Reading substitutions in a minibinder against an anti-sigma factor antagonist

A glycine, with no side chain to offer, sits on a helix beside an isoleucine and a valine in this site. The target is an anti-sigma factor antagonist from an Ignavibacteria bacterium, and the binder is an 85-residue helical miniprotein. All structures here are computed, and every verdict on binding is a prediction from a modelled interface, not a measurement.

Target sequence: MNGKFTIEQFQNYCKITVLEHMAAAPLTIEFKNLIDDVIKRNKCKKILFDLTHVEFVDSSFIGAIVYAYKNLNNIGGKISVVVKSAMVYDRFMVSQLDRLFKISSNYEDAESYIKE

Starting binder: MSEEERIERELLREIRRNFTRAIKPIFRVLDMSRDPETRREVERLKDELLDPFGNLDDLPESLRKIQEILRRVERILRRVEEENA

Co-folded model of the target and the binder:
Amino acid sequence: MNGKFTIEQFQNYCKITVLEHMAAAPLTIEFKNLIDDVIKRNKCKKILFDLTHVEFVDSSFIGAIVYAYKNLNNIGGKISVVVKSAMVYDRFMVSQLDRLFKISSNYEDAESYIKE
Amino acid sequence: MSEEERIERELLREIRRNFTRAIKPIFRVLDMSRDPETRREVERLKDELLDPFGNLDDLPESLRKIQEILRRVERILRRVEEENA
Repeated sequence: MNGKFTIEQFQNYCKITVLEHMAAAPLTIEFKNLIDDVIKRNKCKKILFDLTHVEFVDSSFIGAIVYAYKNLNNIGGKISVVVKSAMVYDRFMVSQLDRLFKISSNYEDAESYIKE
Repeated sequence: MSEEERIERELLREIRRNFTRAIKPIFRVLDMSRDPETRREVERLKDELLDPFGNLDDLPESLRKIQEILRRVERILRRVEEENA
């Protein structure tokens, strides 16, 4: 976990930044454990995932983000995702995940969504 | 790449493909149908679909669950499309 992710806690949401360029298994297991910790210990109901450093995601990593969505949505929370790579953006869009949560290349849009 | 890694990658690819195949008709039914019972049924299937997609503990089981949900969703979509024809 050290050096792979950062966690920042703001007044109304938590921000998880993924520092690795390749967001795939085996990183996904650590990521999912981090998500569980953030929800349980930091009591975060709203999470902004900063993937702007990420150049590649696989299905397992996207699955972990969907896992976060489901757990937070069940308690009235939400997520948003910020991306930079067009390839990463497209991987989310192919599965129509924009129908579930905000996916944006603009940080301000993703932050505005999570604050609503 | 080991054979185990290749199998895992294939299972993950199939899981994503089948998840996408299942979620698209879910959203189409929600866009098309005003019947509250149909909408509740599809919303329940949407919620059920999210669990196996995010589960890494047993990939073959996750794929089986997604495929079962896909079949149920396709039946509902076909019904809704026939009603709107």

Initially, the binder's first helix runs along target Ser59, Ser95, Leu97 and Arg99, while its second covers target Gly63, Val66 and Lys70. Each mutant is built on the best design so far and compared with it.

Mutant 1. Arg16Gly + Asp47Glu gives a predicted gain. In the first helix, Arg16 lies against target Ser59, close to the like-charged target Arg91; glycine removes that possible repulsion. In the second, Glu47 only grazes target Lys70, losing the aspartate's salt bridge. The pose shifts, and although neither substitution can be credited alone, both carry forward.

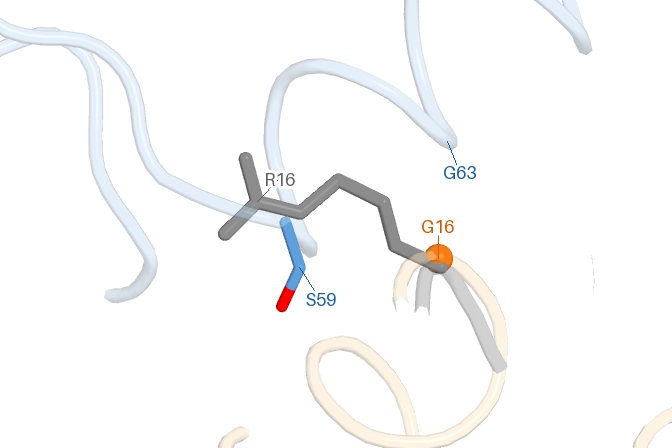
Arg16Gly near target Ser59 and Gly63, with the old binder overlaid on the new pose; old side chains are gray, new ones orange and target residues blue. In every panel, a dashed line is a polar contact in that particular model; the description keeps to bonds found in a majority of the models.

Mutant 2. With Arg13Leu + Phe53Leu, the modelled interface deteriorates sharply. Leu13, in the first helix, cannot keep arginine's salt bridge to target Asp58. In the second helix, Phe53 spans target Gly63, Val66, Tyr67 and Lys70, whereas leucine reaches only Val66. Either loss could matter.

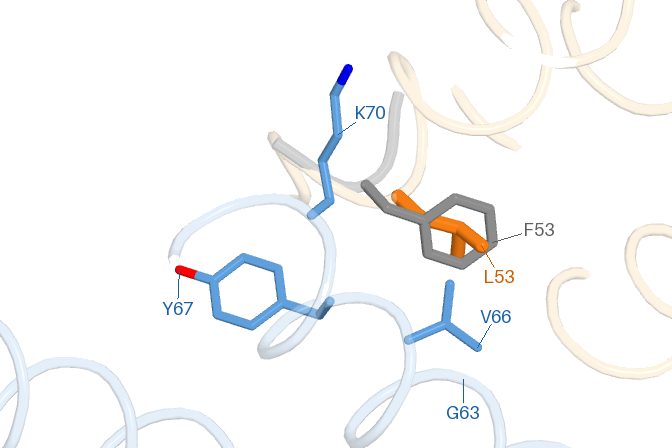
Phe53Leu with target Gly63, Val66, Tyr67 and Lys70.

Mutant 3. Leu56Thr underperforms badly in silico. This loop residue leaves target Tyr67 for Lys32, and the binder shifts, breaking the bridge from its Arg13 to target Asp58. The shorter, polar threonine probably cannot replace leucine's hydrophobic contact with the ring.

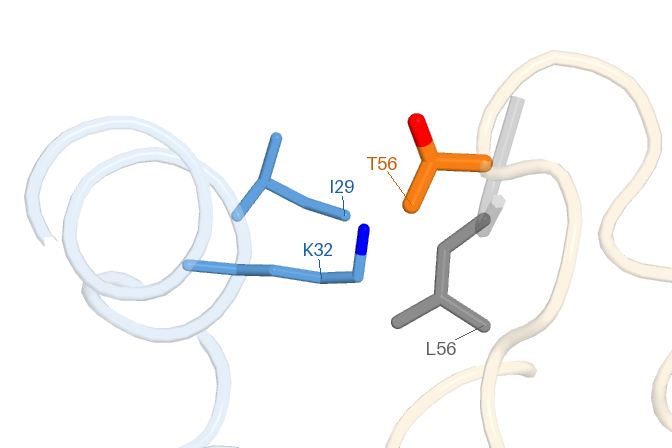
Leu56Thr near target Ile29 and Lys32, with the old binder overlaid on the new pose.

Mutant 4. Lys24Arg is computed to be roughly neutral. This first-helix position keeps its positive charge and its contact with target Gln96, and now hydrogen-bonds to the backbone of target Val94 instead of resting against that residue. The extra bond brings no evident advantage, so lysine stays.

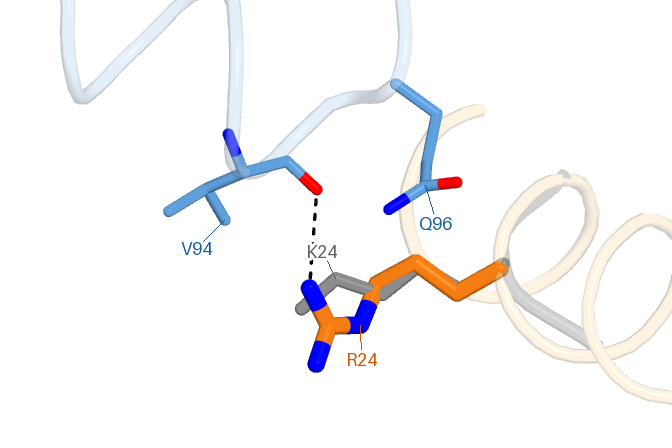
Lys24Arg with target Val94 and Gln96.

Mutant 5. Arg9Ile + Arg17Tyr produces a predicted loss. Both lie in the first helix: Ile9 keeps target Pro26 but lets go of Ala25, while Tyr17 makes a backbone hydrogen bond to target Ser59, which Arg17 only brushes. Binder Arg13 and Phe19 also lose their respective holds on target Asp58 and Leu97, perhaps outweighing the new bond.

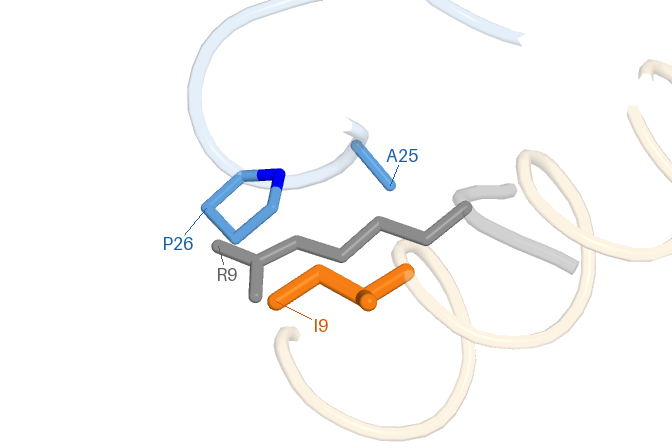
Arg9Ile with target Ala25 and Pro26.

Mutant 6. Leu12Gln + Phe53Thr is computed to be strongly unfavorable. Leu12, in the first helix, rests on target Ile29, which glutamine hardly reaches, and Thr53 keeps none of the ring's steady contacts. Two hydrophobic side chains turn polar together, so their costs cannot be separated.

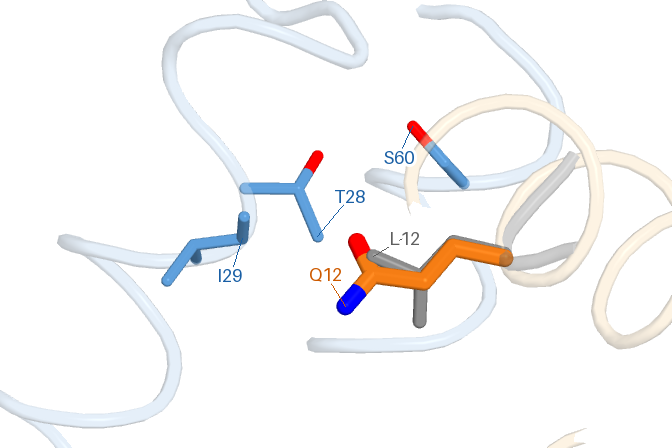
Leu12Gln with target Thr28, Ile29 and Ser60.

Mutant 7. Leu50Lys + Asp57Asn brings a large predicted loss. The binder adopts a different pose, with neither new residue steadily touching the target. Loop residue Asp57 only skims target Lys32 beforehand, but Leu50, in the second helix, lies against target Tyr69 and Lys70. Placing a positive charge beside that lysine is the likelier cause.

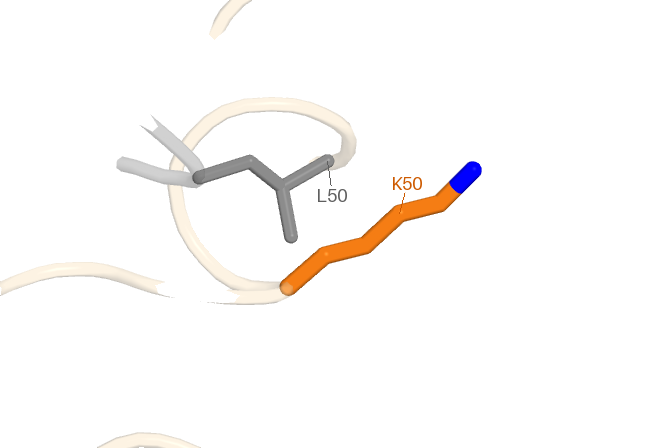
Leu50Lys, with the old binder overlaid on the new pose and no target residue close enough to draw.

Mutant 8. Asp31Trp makes the modelled interface much worse. The aspartate, late in the first helix, forms a salt bridge with target Arg99. Bulky, uncharged tryptophan finds no lasting contact and the binder docks differently, suggesting that the charge pair helps set the pose.

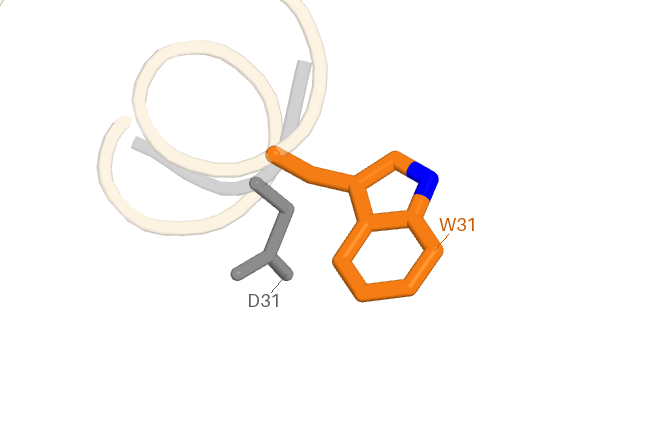
Asp31Trp, with the old binder overlaid on the new pose and no target residue within drawing range.

Mutant 9. Arg9Leu + Leu56Ile underperforms in silico. Leu9 preserves the contacts with target Ala25 and Pro26, but Ile56 moves from target Tyr67 to Lys32 as the pose shifts. Threonine does the same, so branching near the backbone may suit this loop position poorly, although the partner substitution leaves that uncertain.

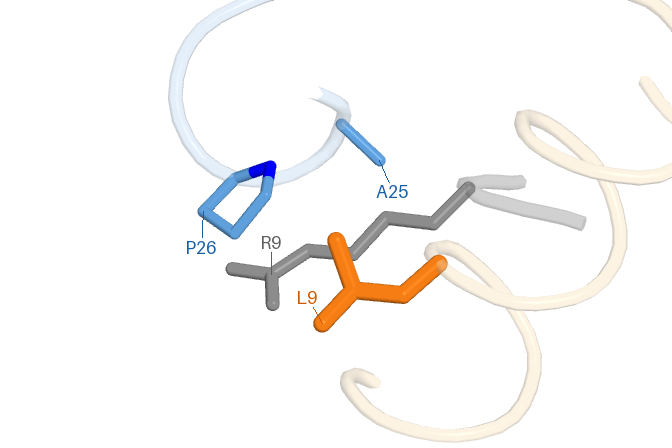
Arg9Leu with target Ala25 and Pro26.

Mutant 10. For Ile23His + Phe53Ser, the predicted loss is severe. Ile23, in the first helix, has only a glancing contact with target Ser95, while Phe53 covers a broad patch. With both made polar, no reliable pose emerges, so there are no new contacts to interpret.

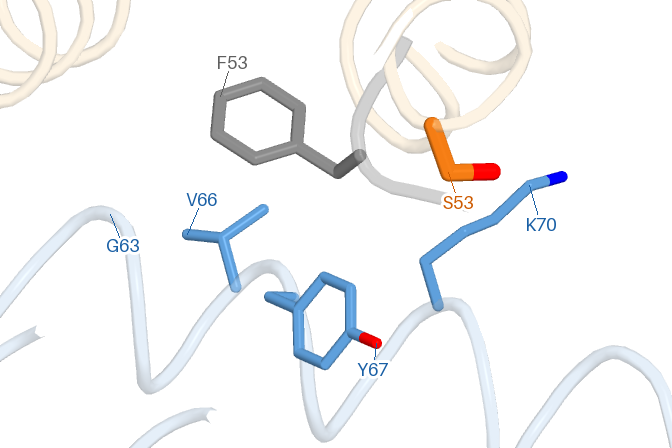
Phe53Ser, with the mutant overlaid on the earlier pose beside target Gly63, Val66, Tyr67 and Lys70.

Mutant 11. Leu12Met + Phe27Ile falls far behind in silico. Methionine retains the contact with target Ile29. Further along the first helix, Ile27 keeps target Gln96 but loses Arg99, and binder Asp31 loses its bridge to that arginine. The aromatic ring may help hold the arginine in place, though this pair does not isolate its role.

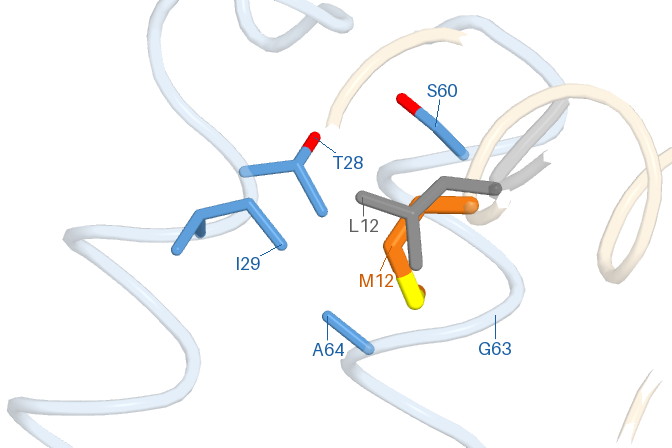
Leu12Met with target Thr28, Ile29, Ser60, Gly63 and Ala64.

Mutant 12. With Pro52Glu, the modelled interface improves. Neither residue steadily touches the target, so the effect appears indirect: removing proline may relax the second helix. The pose shifts, giving up contacts with target Ala25, Pro26 and Ile29. In exchange, binder Leu12 gains a backbone hydrogen bond to target Ser59, Phe19 meets target Ser95, and Glu47 forms a salt bridge with target Lys70. Glu52 carries forward.

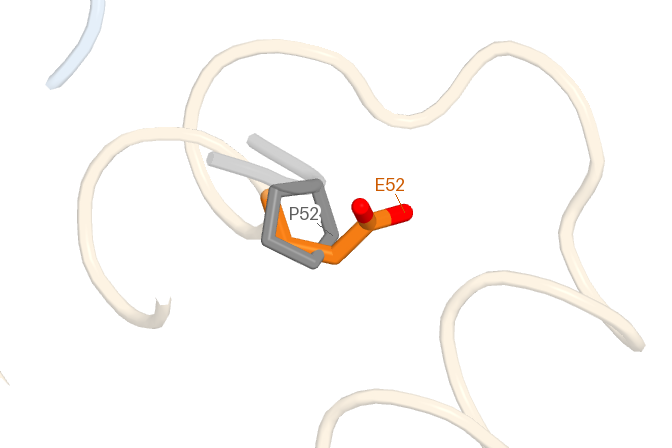
Pro52Glu, with the old binder overlaid on the new pose and no target residue near enough to show.

Mutant 13. Phe19Val is computed to be highly unfavorable. The first-helix ring lies against target Ser95 and Leu97, whereas valine merely brushes target Val66. The pose shifts and binder Thr20 loses its hydrogen bond to target Ser95. Valine is probably too small to fill this space.

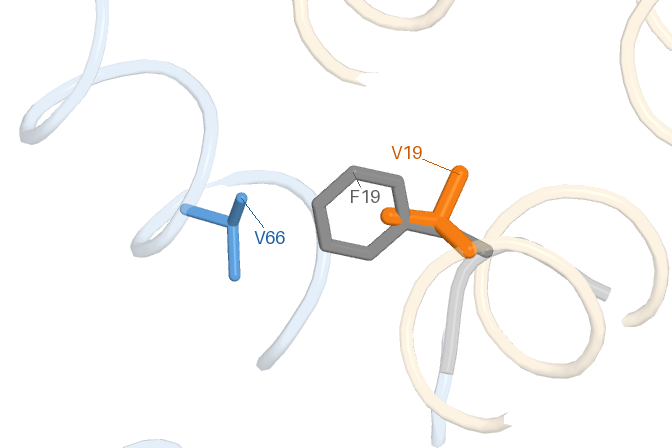
Phe19Val near target Val66, with the old binder overlaid on the new pose.

Mutant 14. Thr20Ser + Lys24Leu leads to a steep predicted loss. In the first helix, Thr20 touches target Val94 and hydrogen-bonds to Ser95; serine, lacking the methyl group, bonds to target Gln96 instead. Leu24 loses lysine's contact with that glutamine, and the binder slides. Either substitution could be responsible.

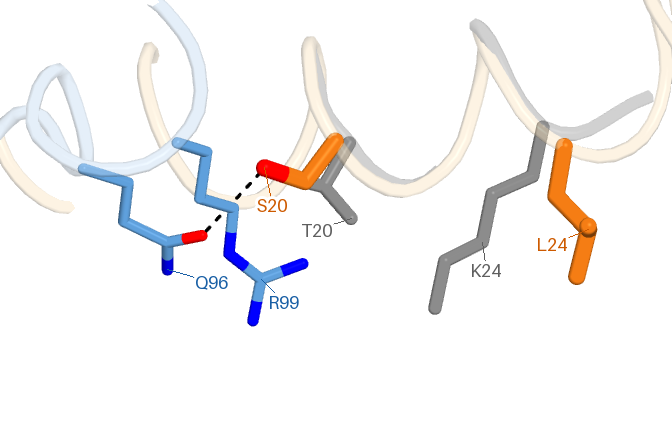
Thr20Ser + Lys24Leu near target Gln96 and Arg99, with the old binder overlaid on the new pose.

Mutant 15. Under Lys24His + Gly54Phe, the modelled interface deteriorates markedly. His24 adds hydrogen bonds to target Gln96 and the Val94 backbone. In the second helix, Phe54 trades glycine's backbone hydrogen bond to target Lys32 for contacts with Thr28, Lys32, Gly63 and Ala64. These added contacts do not explain the result; crowding by the ring is one possibility.

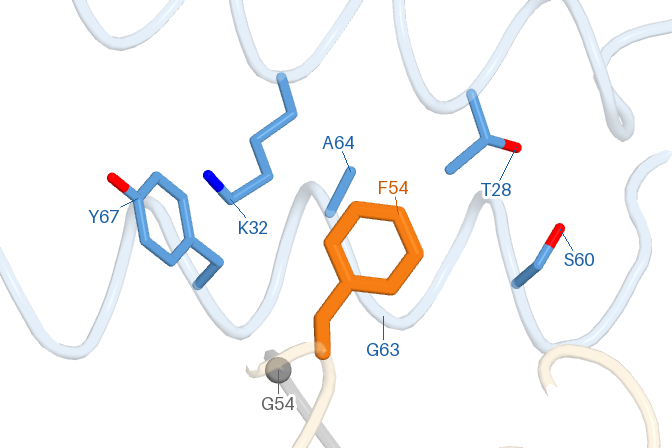
Gly54Phe with target Thr28, Lys32, Ser60, Gly63, Ala64 and Tyr67.

Mutant 16. Ile23Thr + Asn55Gln performs about level in silico. Thr23 stays against target Ser95 and adds hydrogen bonds there and to Gln96. In the loop, Gln55 makes a backbone hydrogen bond to target Lys32, which asparagine only grazes. Binder Lys24 loses target Gln96, possibly offsetting these additions, and neither substitution is kept.

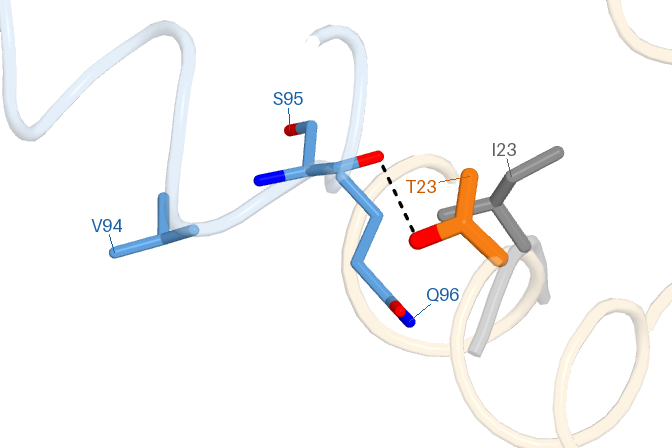
Ile23Thr with target Val94, Ser95 and Gln96.

Mutant 17. Phe53Val leaves the modelled interface about as good as before. Valine keeps target Gly63 and Val66 but gives up Ser59 and Ile62, while the shifted first helix regains target Ala25, Pro26 and Ile29, which may compensate. The ring is thus dispensable in this background, and the earlier losses involving position 53 may owe something to their partner substitutions. Phe53 stays.

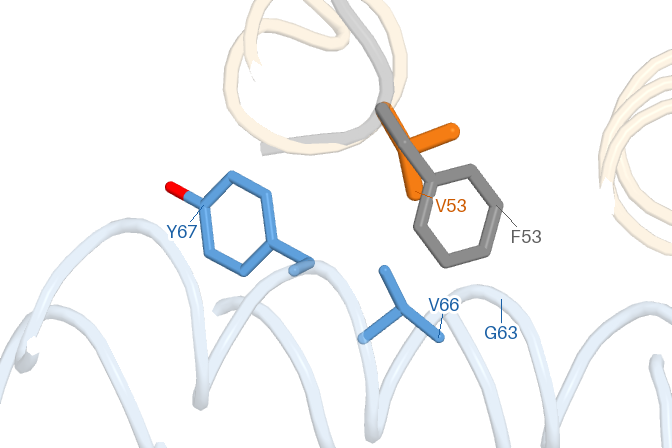
Phe53Val near target Gly63, Val66 and Tyr67, with the old binder overlaid on the new pose.

The best design overall is mutant 12, carrying Arg16Gly + Asp47Glu + Pro52Glu. It far outperforms the starting binder in silico, with a confidently predicted interface.

Final binder: MSEEERIERELLREIGRNFTRAIKPIFRVLDMSRDPETRREVERLKEELLDEFGNLDDLPESLRKIQEILRRVERILRRVEEENA

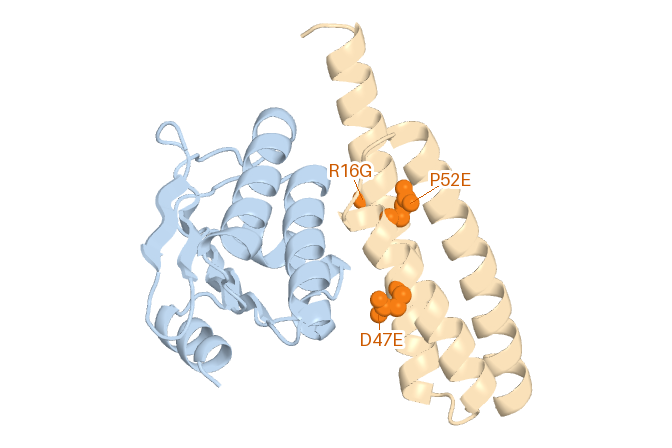
The final complex, with the target pale blue, the binder pale orange and side chains that differ from the start as orange spheres.

Against this target, the predictions favor a hydrophobic center flanked by acidic residues. Binder Phe19 supplies bulk against target Leu97, and Asp31 pairs with target Arg99; these positions have direct support from single substitutions, as does leucine at 56. Paired substitutions more tentatively support Phe27 beside target Arg99, Thr20 at target Ser95, and Leu50 near target Val66 and Leu100. Binder Glu47 and Asp51 complement target Lys70. Position 53 accepts phenylalanine or valine over target Gly63 and Val66, and position 24 accepts lysine or arginine.

The predictions argue against proline at binder position 52, a small side chain at 19 and a bulky, uncharged one at 31. Less certainly, they disfavor a ring at 54, polar residues at 53, and positive charge near target Arg91 or Lys70. Extra hydrogen bonds alone are no sign of a predicted gain.